The target is a DNA-binding protein with a PD1-like DNA-binding motif, from Faecalibaculum.

Target sequence: METKRTANCLVIRLDPGEELINSLLTACQEHDIHCAQITGIGAAKKITCGVFDPKTREYHSEKFKGIFEITSLNGTITTMDGGLYPHIHVTFADEKYKVRGGHLNKCVISATAEIVLMILDLEIDRQASQEVGLNLFRF

Starting nanobody, numbered sequentially along its chain: EVQLVESGGGLVQPGGSLTLSCAASGFTFSDYNMAWYRQAPGKKRELVAYIDTEDTTFYMKSVKGRFTISRDNAKNSVYLQMNSLRAEDTAVYYCAAFNLITQKYYWGQGTLVTVSS

Here is the predicted structure of the unmutated complex.
Amino acid sequence: METKRTANCLVIRLDPGEELINSLLTACQEHDIHCAQITGIGAAKKITCGVFDPKTREYHSEKFKGIFEITSLNGTITTMDGGLYPHIHVTFADEKYKVRGGHLNKCVISATAEIVLMILDLEIDRQASQEVGLNLFRF
Amino acid sequence: EVQLVESGGGLVQPGGSLTLSCAASGFTFSDYNMAWYRQAPGKKRELVAYIDTEDTTFYMKSVKGRFTISRDNAKNSVYLQMNSLRAEDTAVYYCAAFNLITQKYYWGQGTLVTVSS
Repeated sequence: METKRTANCLVIRLDPGEELINSLLTACQEHDIHCAQITGIGAAKKITCGVFDPKTREYHSEKFKGIFEITSLNGTITTMDGGLYPHIHVTFADEKYKVRGGHLNKCVISATAEIVLMILDLEIDRQASQEVGLNLFRF
Repeated sequence: EVQLVESGGGLVQPGGSLTLSCAASGFTFSDYNMAWYRQAPGKKRELVAYIDTEDTTFYMKSVKGRFTISRDNAKNSVYLQMNSLRAEDTAVYYCAAFNLITQKYYWGQGTLVTVSS
């Protein structure tokens, strides 16, 4: 992983075999980043993602292994209970151009990923919501 | 009732070694990513080491090559082997468990590690 910080942005290149979420957490800790917007693209060989069903409050996930283009990577870095809290959604295409996506749990890079963090000059925490069943922004 | 109970903290001299343990109960341990965090006085809590449900590990730069995280799903336990300890490793060490699928997140109460002559 290589990084460069200019102004309120951190630009990140992930390399083959690196895991996206753990790499972002490492980069944020090293640069003292606690609130940011995440955007990116790349190529992956393993993706675990899923969807939350608000009726059942169950999360349905699936593991994908293959040749993938990461066409959209969007999310936030916030805090919860003194730790960094990553929240990332992904869309990706396979070699037949079928697109899938969801809430990202794991993403192993095959070739490269290009990620930009827009660093926000504020702190946003998370709080559990019994009504929603998710950890919401706390203003 | 969910519990994370850290043990193995104490006073150790610089260059010494220490093993931290965290015993987990009240949840399906194998479904959770496990981490060690630390907090020194007057400092923010920082990630030290991480191990996911597939045993993929990550370490902060300052501890890489000195610390080793491991897990034993049969004993519902995560460990931190700390070698070549330095004064800057002095902190309260916290065990954390989280499941990105269910968004459940749990903390232990911490164990103190003091590295001093």

All structures and outcomes described here are computed predictions, and none has been confirmed by experiment.

## Variant 1: E54D and D55G

Both changes lie in the binder's CDR2 loop, where E54 forms salt bridges with target K63 and K106 and D55 has no lasting contact. The pair is predicted to be harmless but no improvement, so the starting design remains the baseline. D54 keeps both salt bridges, suggesting that a shorter acidic side chain can serve these lysines equally well.

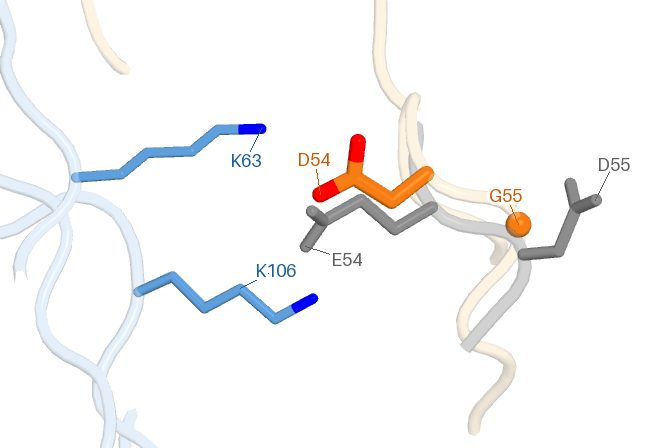
E54D and D55G beside target K63 and K106, with old side chains in gray, new ones in orange and target residues in blue. Throughout, dashed lines are the polar contacts of just the one model drawn; only those that persist from model to model count as bonds in the text.

## Variant 2: F58T and K104D

F58 in CDR2 rests against target E19 and N22, while K104 in CDR3 has no stable partner. This variant is predicted to bind far better and becomes the baseline.

T58 still meets target N22 and adds a hydrogen bond to T26, while D104 only grazes target N135. Binder framework residue Y37 also engages target G83 and L84. A small hydroxyl-bearing side chain may suit this polar helix surface better than a ring, though the charge reversal at 104 could share the credit.

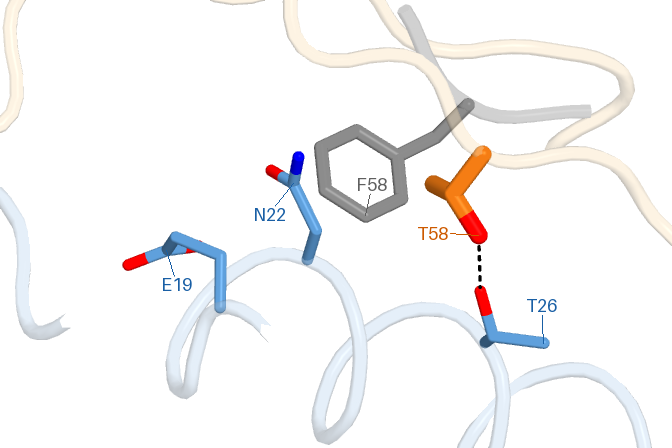
F58T with target E19, N22 and T26.

## Variant 3: L100M and I101T

In CDR3, L100 lies against target I21, P86 and N105, and I101 against target Y59 and N105. Together the changes are predicted to be helpful, and both enter the baseline.

M100 retains the leucine's contacts. T101 stays on target Y59 and now hydrogen-bonds to N105. Flexible methionine may settle more comfortably into the same space, or position 101 may prefer less bulk; this variant cannot separate the two.

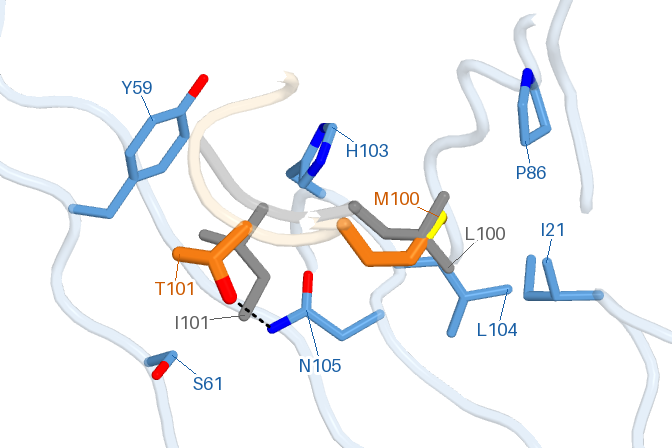
L100M and I101T among target I21, Y59, P86 and N105.

## Variant 4: Q103V and Y105I

Q103 in CDR3 hydrogen-bonds with target Y85, P86 and N135. Binder Y105 covers target M80, G83 and Y85 and bonds to the L84 backbone. Replacing both is predicted to be very damaging, and the baseline stands. V103 keeps the backbone bond to target N135 but loses those to Y85 and P86, and I105 merely brushes target D81. These branched hydrocarbons probably lack both the reach and the polar groups this strand calls for.

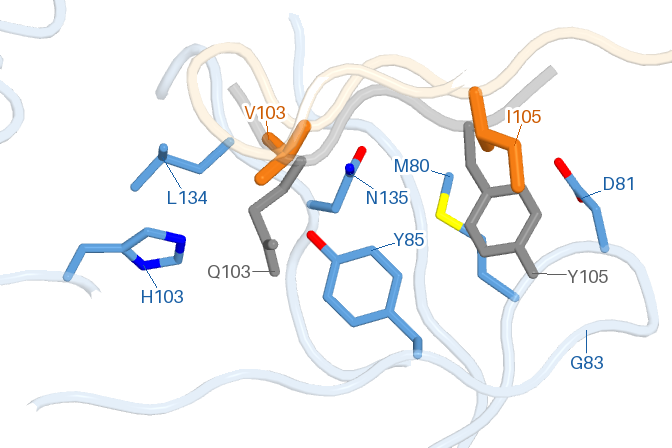
Q103V and Y105I near target M80, D81, Y85 and N135.

## Variant 5: T58G and M100F

Binder T58 hydrogen-bonds to target T26, and binder M100 sits against target I21, P86 and N105. The variant is predicted to bind far worse than the baseline. Glycine has no hydroxyl to make that bond. F100 keeps the methionine's packing partners, but binder F98 leaves target Y85 and P86, so a rigid ring at 100 may disturb the surrounding loop.

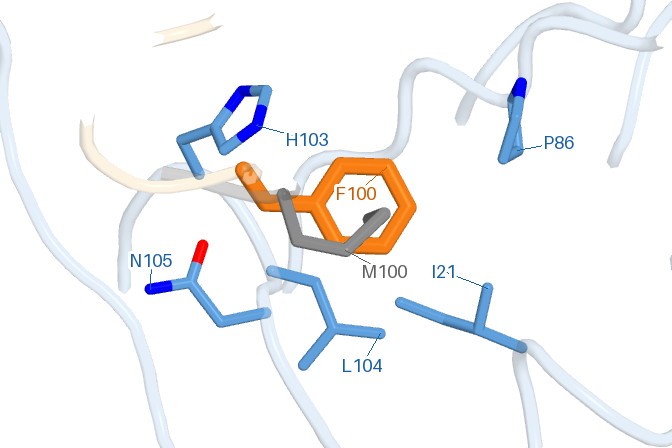
M100F with target I21, P86 and N105.

## Variant 6: M100Y and T101S

Binder M100 and T101 both contact target N105, and T101 also makes a backbone hydrogen bond with target Y59. These changes are predicted to be very harmful. S101 retains a bond to N105 but not to Y59, Y100 leaves N105, and binder F98 again loses its packing. That repeated loss points toward crowding by the ring at 100, although serine may contribute.

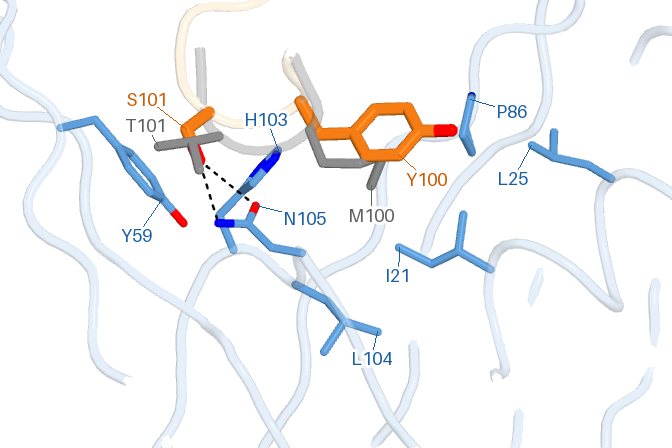
M100Y and T101S beside target I21, Y59, P86 and N105.

## Variant 7: F98V and Q103F

F98 in CDR3 leans on target Y85 and P86, the same residues that binder Q103 holds by hydrogen bonds. Against the baseline, this pair is predicted to bind much worse. V98 has no lasting contact, and F103 touches target P86 and H103 without any of the glutamine's bonds. A new ring at 103 apparently cannot make up for the combined losses.

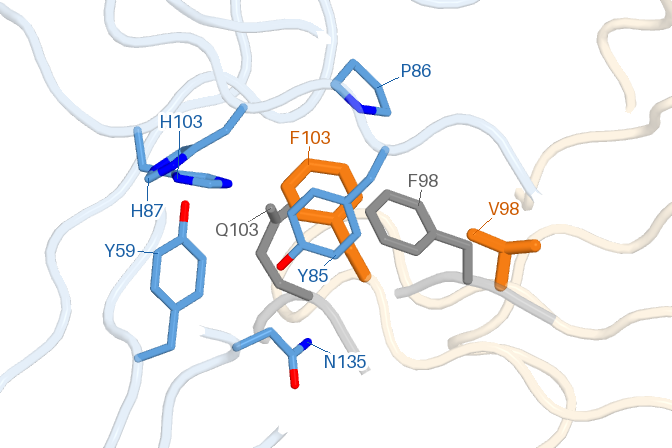
F98V and Q103F near target Y85, P86 and H103.

## Variant 8: E54D and T101L

Binder E54 pairs with target K63 and K106, while T101 bonds to target Y59 and N105. The combination is predicted to be harmful and is dropped. D54 keeps only the K106 salt bridge. L101 spreads toward target S61 and trades the threonine's bonds for a backbone bond to target H103. Since E54D is tolerated in variant 1, the bulkier leucine is the likelier cause.

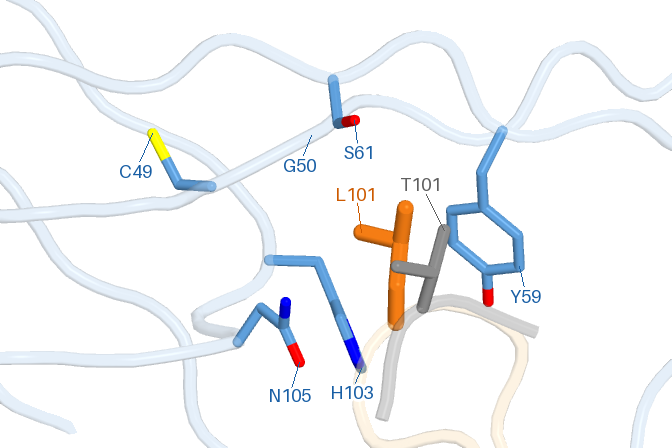
T101L with target Y59, S61, H103 and N105.

## Variant 9: T101A and Q103R

Binder T101 hydrogen-bonds to target Y59 and N105, and Q103 to target Y85, P86 and N135. The changes are predicted to be tolerated, with no clear gain, so the baseline stays. A101 still touches Y59, while R103 lies along target Y85 and H103 and bonds to H87. Arginine, long and polar at its tip, may stand in for glutamine, and the hydroxyl at 101 looks dispensable.

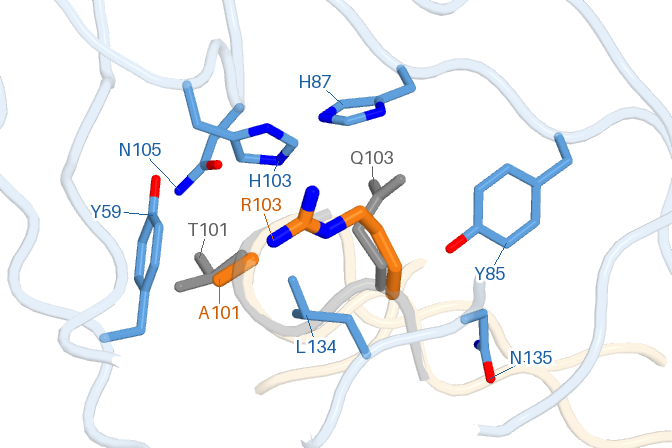
T101A and Q103R among target Y59, Y85, H87 and H103.

## Variant 10: F98T and D104G

Binder F98 presses on target Y85 and P86, whereas D104 only skims target N135. This variant is predicted to be highly damaging. Neither new residue holds a contact, and binder residues 101 to 103 lose interactions too. Removing the ring plausibly takes away a support for CDR3, while glycine may loosen the loop further.

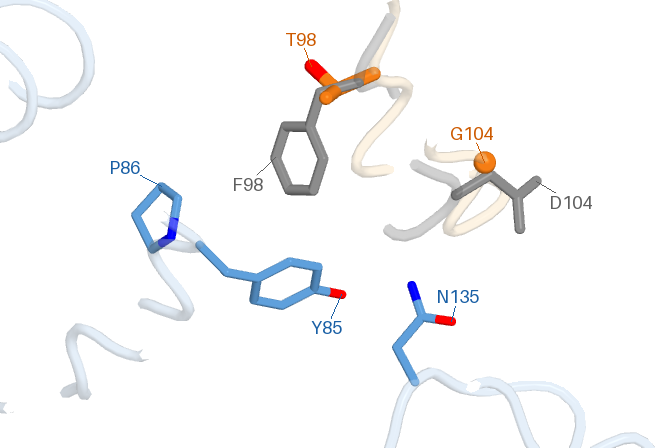
F98T and D104G with target Y85, P86 and N135.

## Variant 11: Y50F and Q103Y

Y50 in CDR2 sits against target N22 and L25, and binder Q103 against target Y85 and H103. The result is predicted to bind far worse than the baseline. F50 keeps only N22, yet Y103 packs and hydrogen-bonds extensively around target P86 and H103. Its own contacts do not explain the drop. Losses at binder Y37, T58 and M100 hint that the wider interface fits less well.

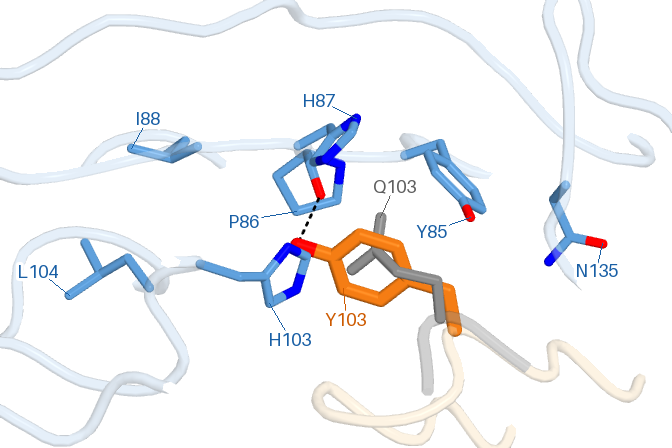
Q103Y beside target Y85, P86, H87 and H103.

## Variant 12: T58H, M100T and D104L

On the target, binder T58 meets N22 and T26, M100 spans I21, P86 and N105, and D104 hardly reaches N135. The trio is predicted to be very harmful. H58 preserves the T26 hydrogen bond, and L104 remains peripheral. T100 bonds to target N105 but leaves I21 and P86, so lost hydrophobic packing is a plausible cost, though no change is isolated.

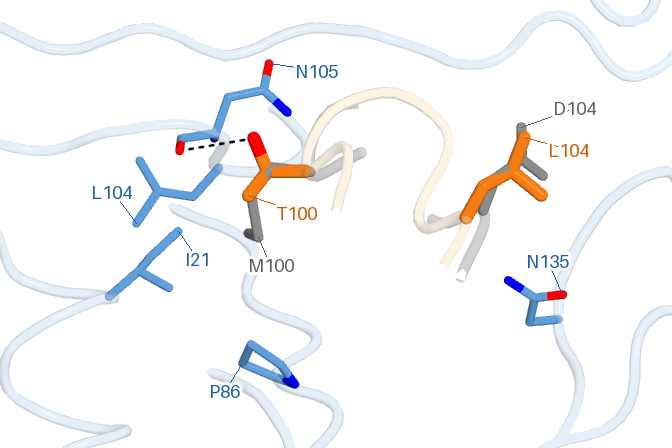
M100T and D104L near target I21, P86, N105 and N135.

## Variant 13: T102L and Y105N

T102 in CDR3 touches target Y59, and binder Y105 lies across target M80, G83 and Y85. With both replaced, the nanobody is predicted to bind much worse. L102 leaves Y59, and the new asparagine makes only glancing contacts, without the bond to target L84. Polarity alone seems a poor substitute for tyrosine's length and flat surface.

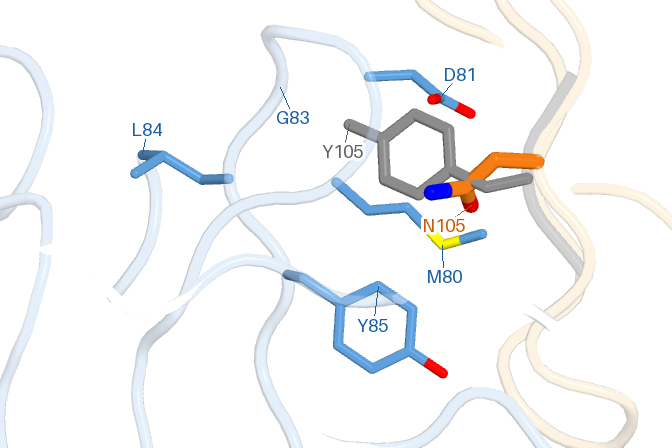
Y105N with target M80, G83, L84 and Y85.

## Variant 14: Y50R and T101L

Binder Y50 contacts target N22 and L25, while T101 bonds to target Y59 and N105. The pair is predicted to be damaging and is not kept. R50 hydrogen-bonds to N22, but binder T58 loses its bond to target T26. L101 reaches target G50 and S61 and gives up N105. As in variant 8, leucine may be too bulky here, though arginine could also carry a cost.

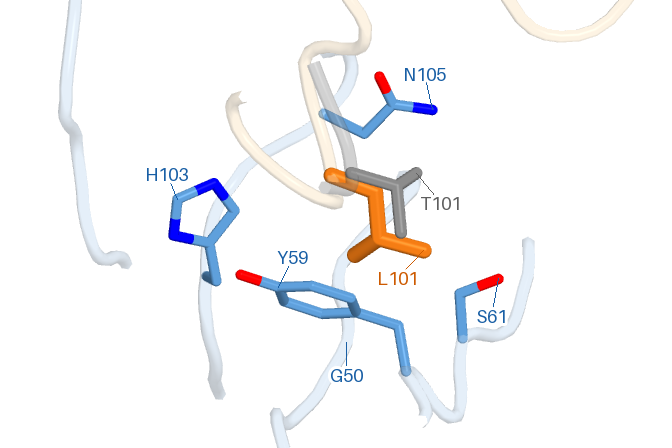
T101L among target G50, Y59, S61 and N105.

## Variant 15: T58L and Y105L

Binder T58 and Y105 hydrogen-bond to target T26 and the L84 backbone, respectively. This variant is predicted to bind worse than the baseline. L58 rests on target N22 and T26, and L105 reaches only target M80. Leucine preserves some packing at each site but neither hydrogen bond, which probably contributes to the decline.

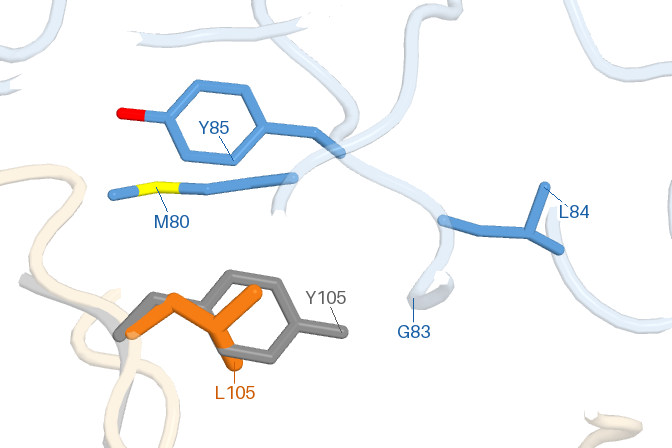
Y105L beside target M80, G83, L84 and Y85.

## Variant 16: F98W and Y105A

The rings of binder F98 and Y105 both lie against target Y85. Changing them together is predicted to be severely damaging. W98 makes only faint contact with Y85, and A105 has no stable partner. Alanine is presumably too short, while tryptophan may be too large to sit as phenylalanine does.

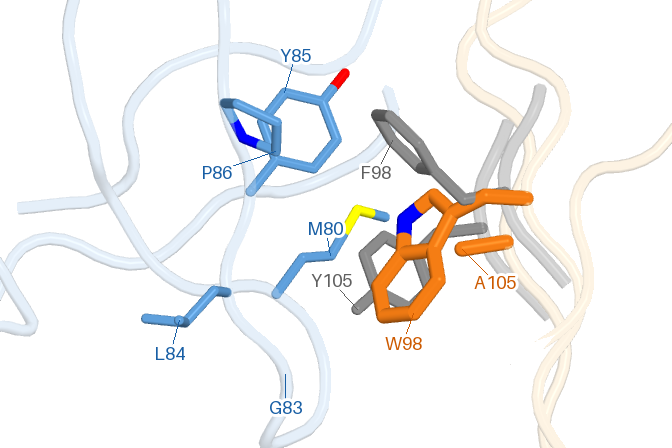
F98W and Y105A near target M80, L84, Y85 and P86.

## Variant 17: Y50H, T102D and Y105Q

Binder Y50 touches target N22 and L25, T102 touches target Y59, and Y105 covers the target strand around L84. Collectively the changes are predicted to be harmful. H50 bonds to N22 but leaves L25, D102 loses contact, and Q105 only skims the strand. Reduced packing at any of these sites could be responsible.

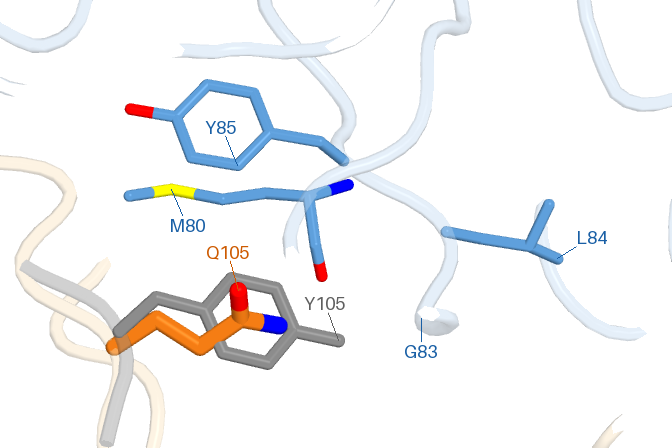
Y105Q with target M80, G83, L84 and Y85.

## Variant 18: E54D, T57A and T101A

In CDR2, E54 pairs with target K63 and K106, and T57 grazes target N22. Binder T101 bonds to target Y59 and N105. This set is predicted to be advantageous and becomes the baseline.

D54 keeps the K106 salt bridge, A57 has no lasting contact, and A101 rests on Y59 with a backbone bond to target H103. Elsewhere, binder D52, M60 and W107 gain contacts with target N22, T26 and M80, respectively, while D52 and T56 release K106. Smaller side chains may let the whole binder settle better, but no single change can be credited.

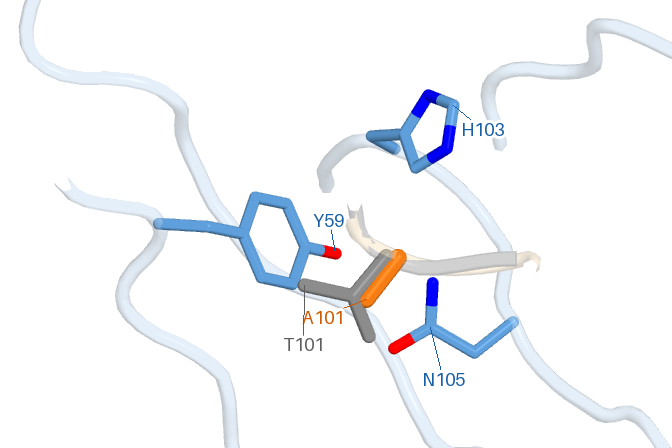
T101A beside target Y59, H103 and N105.

## What the target wants

Variant 18 is the best design overall and is predicted to bind far better than the start. Relative to that sequence, it carries E54D, T57A, F58T, L100M, I101A and K104D.

Final sequence: EVQLVESGGGLVQPGGSLTLSCAASGFTFSDYNMAWYRQAPGKKRELVAYIDTDDTATYMKSVKGRFTISRDNAKNSVYLQMNSLRAEDTAVYYCAAFNMATQDYYWGQGTLVTVSS

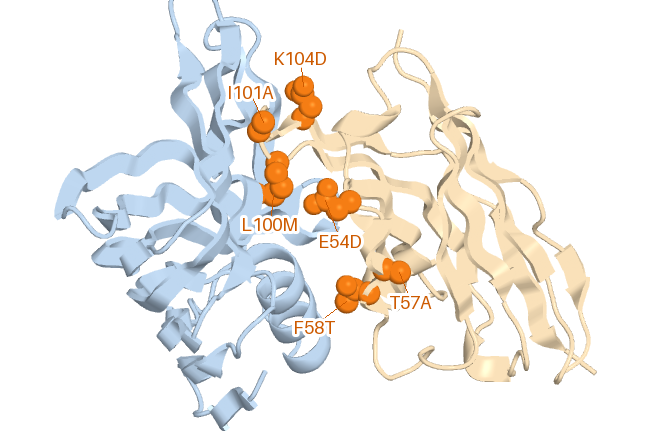
The whole final complex, with the target in pale blue, the binder in pale orange and side chains that differ from the start as orange spheres.

Because the changes come in groups, preferences at single positions are inferences. The predictions favor a CDR3 gathered around target Y85 and P86: phenylalanine at 98, a flexible hydrophobic chain such as methionine at 100, a long polar residue at 103 (glutamine, with arginine tolerated), and tyrosine at 105 to combine packing with a hydrogen bond to the target backbone. Beside target Y59, they favor a small alanine or threonine at 101.

In CDR2, they favor tyrosine at 50 and threonine at 58 near the target helix bearing N22, and accept either acidic residue at 54, facing target K106. The binder's framework completes the modelled interface through Y37, K44, R45, L47, M60, K61 and W107, none of which is varied here.

The predictions argue against replacing binder F98 or Y105, placing aromatic rings at 100 or 103, shortening those two side chains to threonine and valine, respectively, or putting leucine at 101.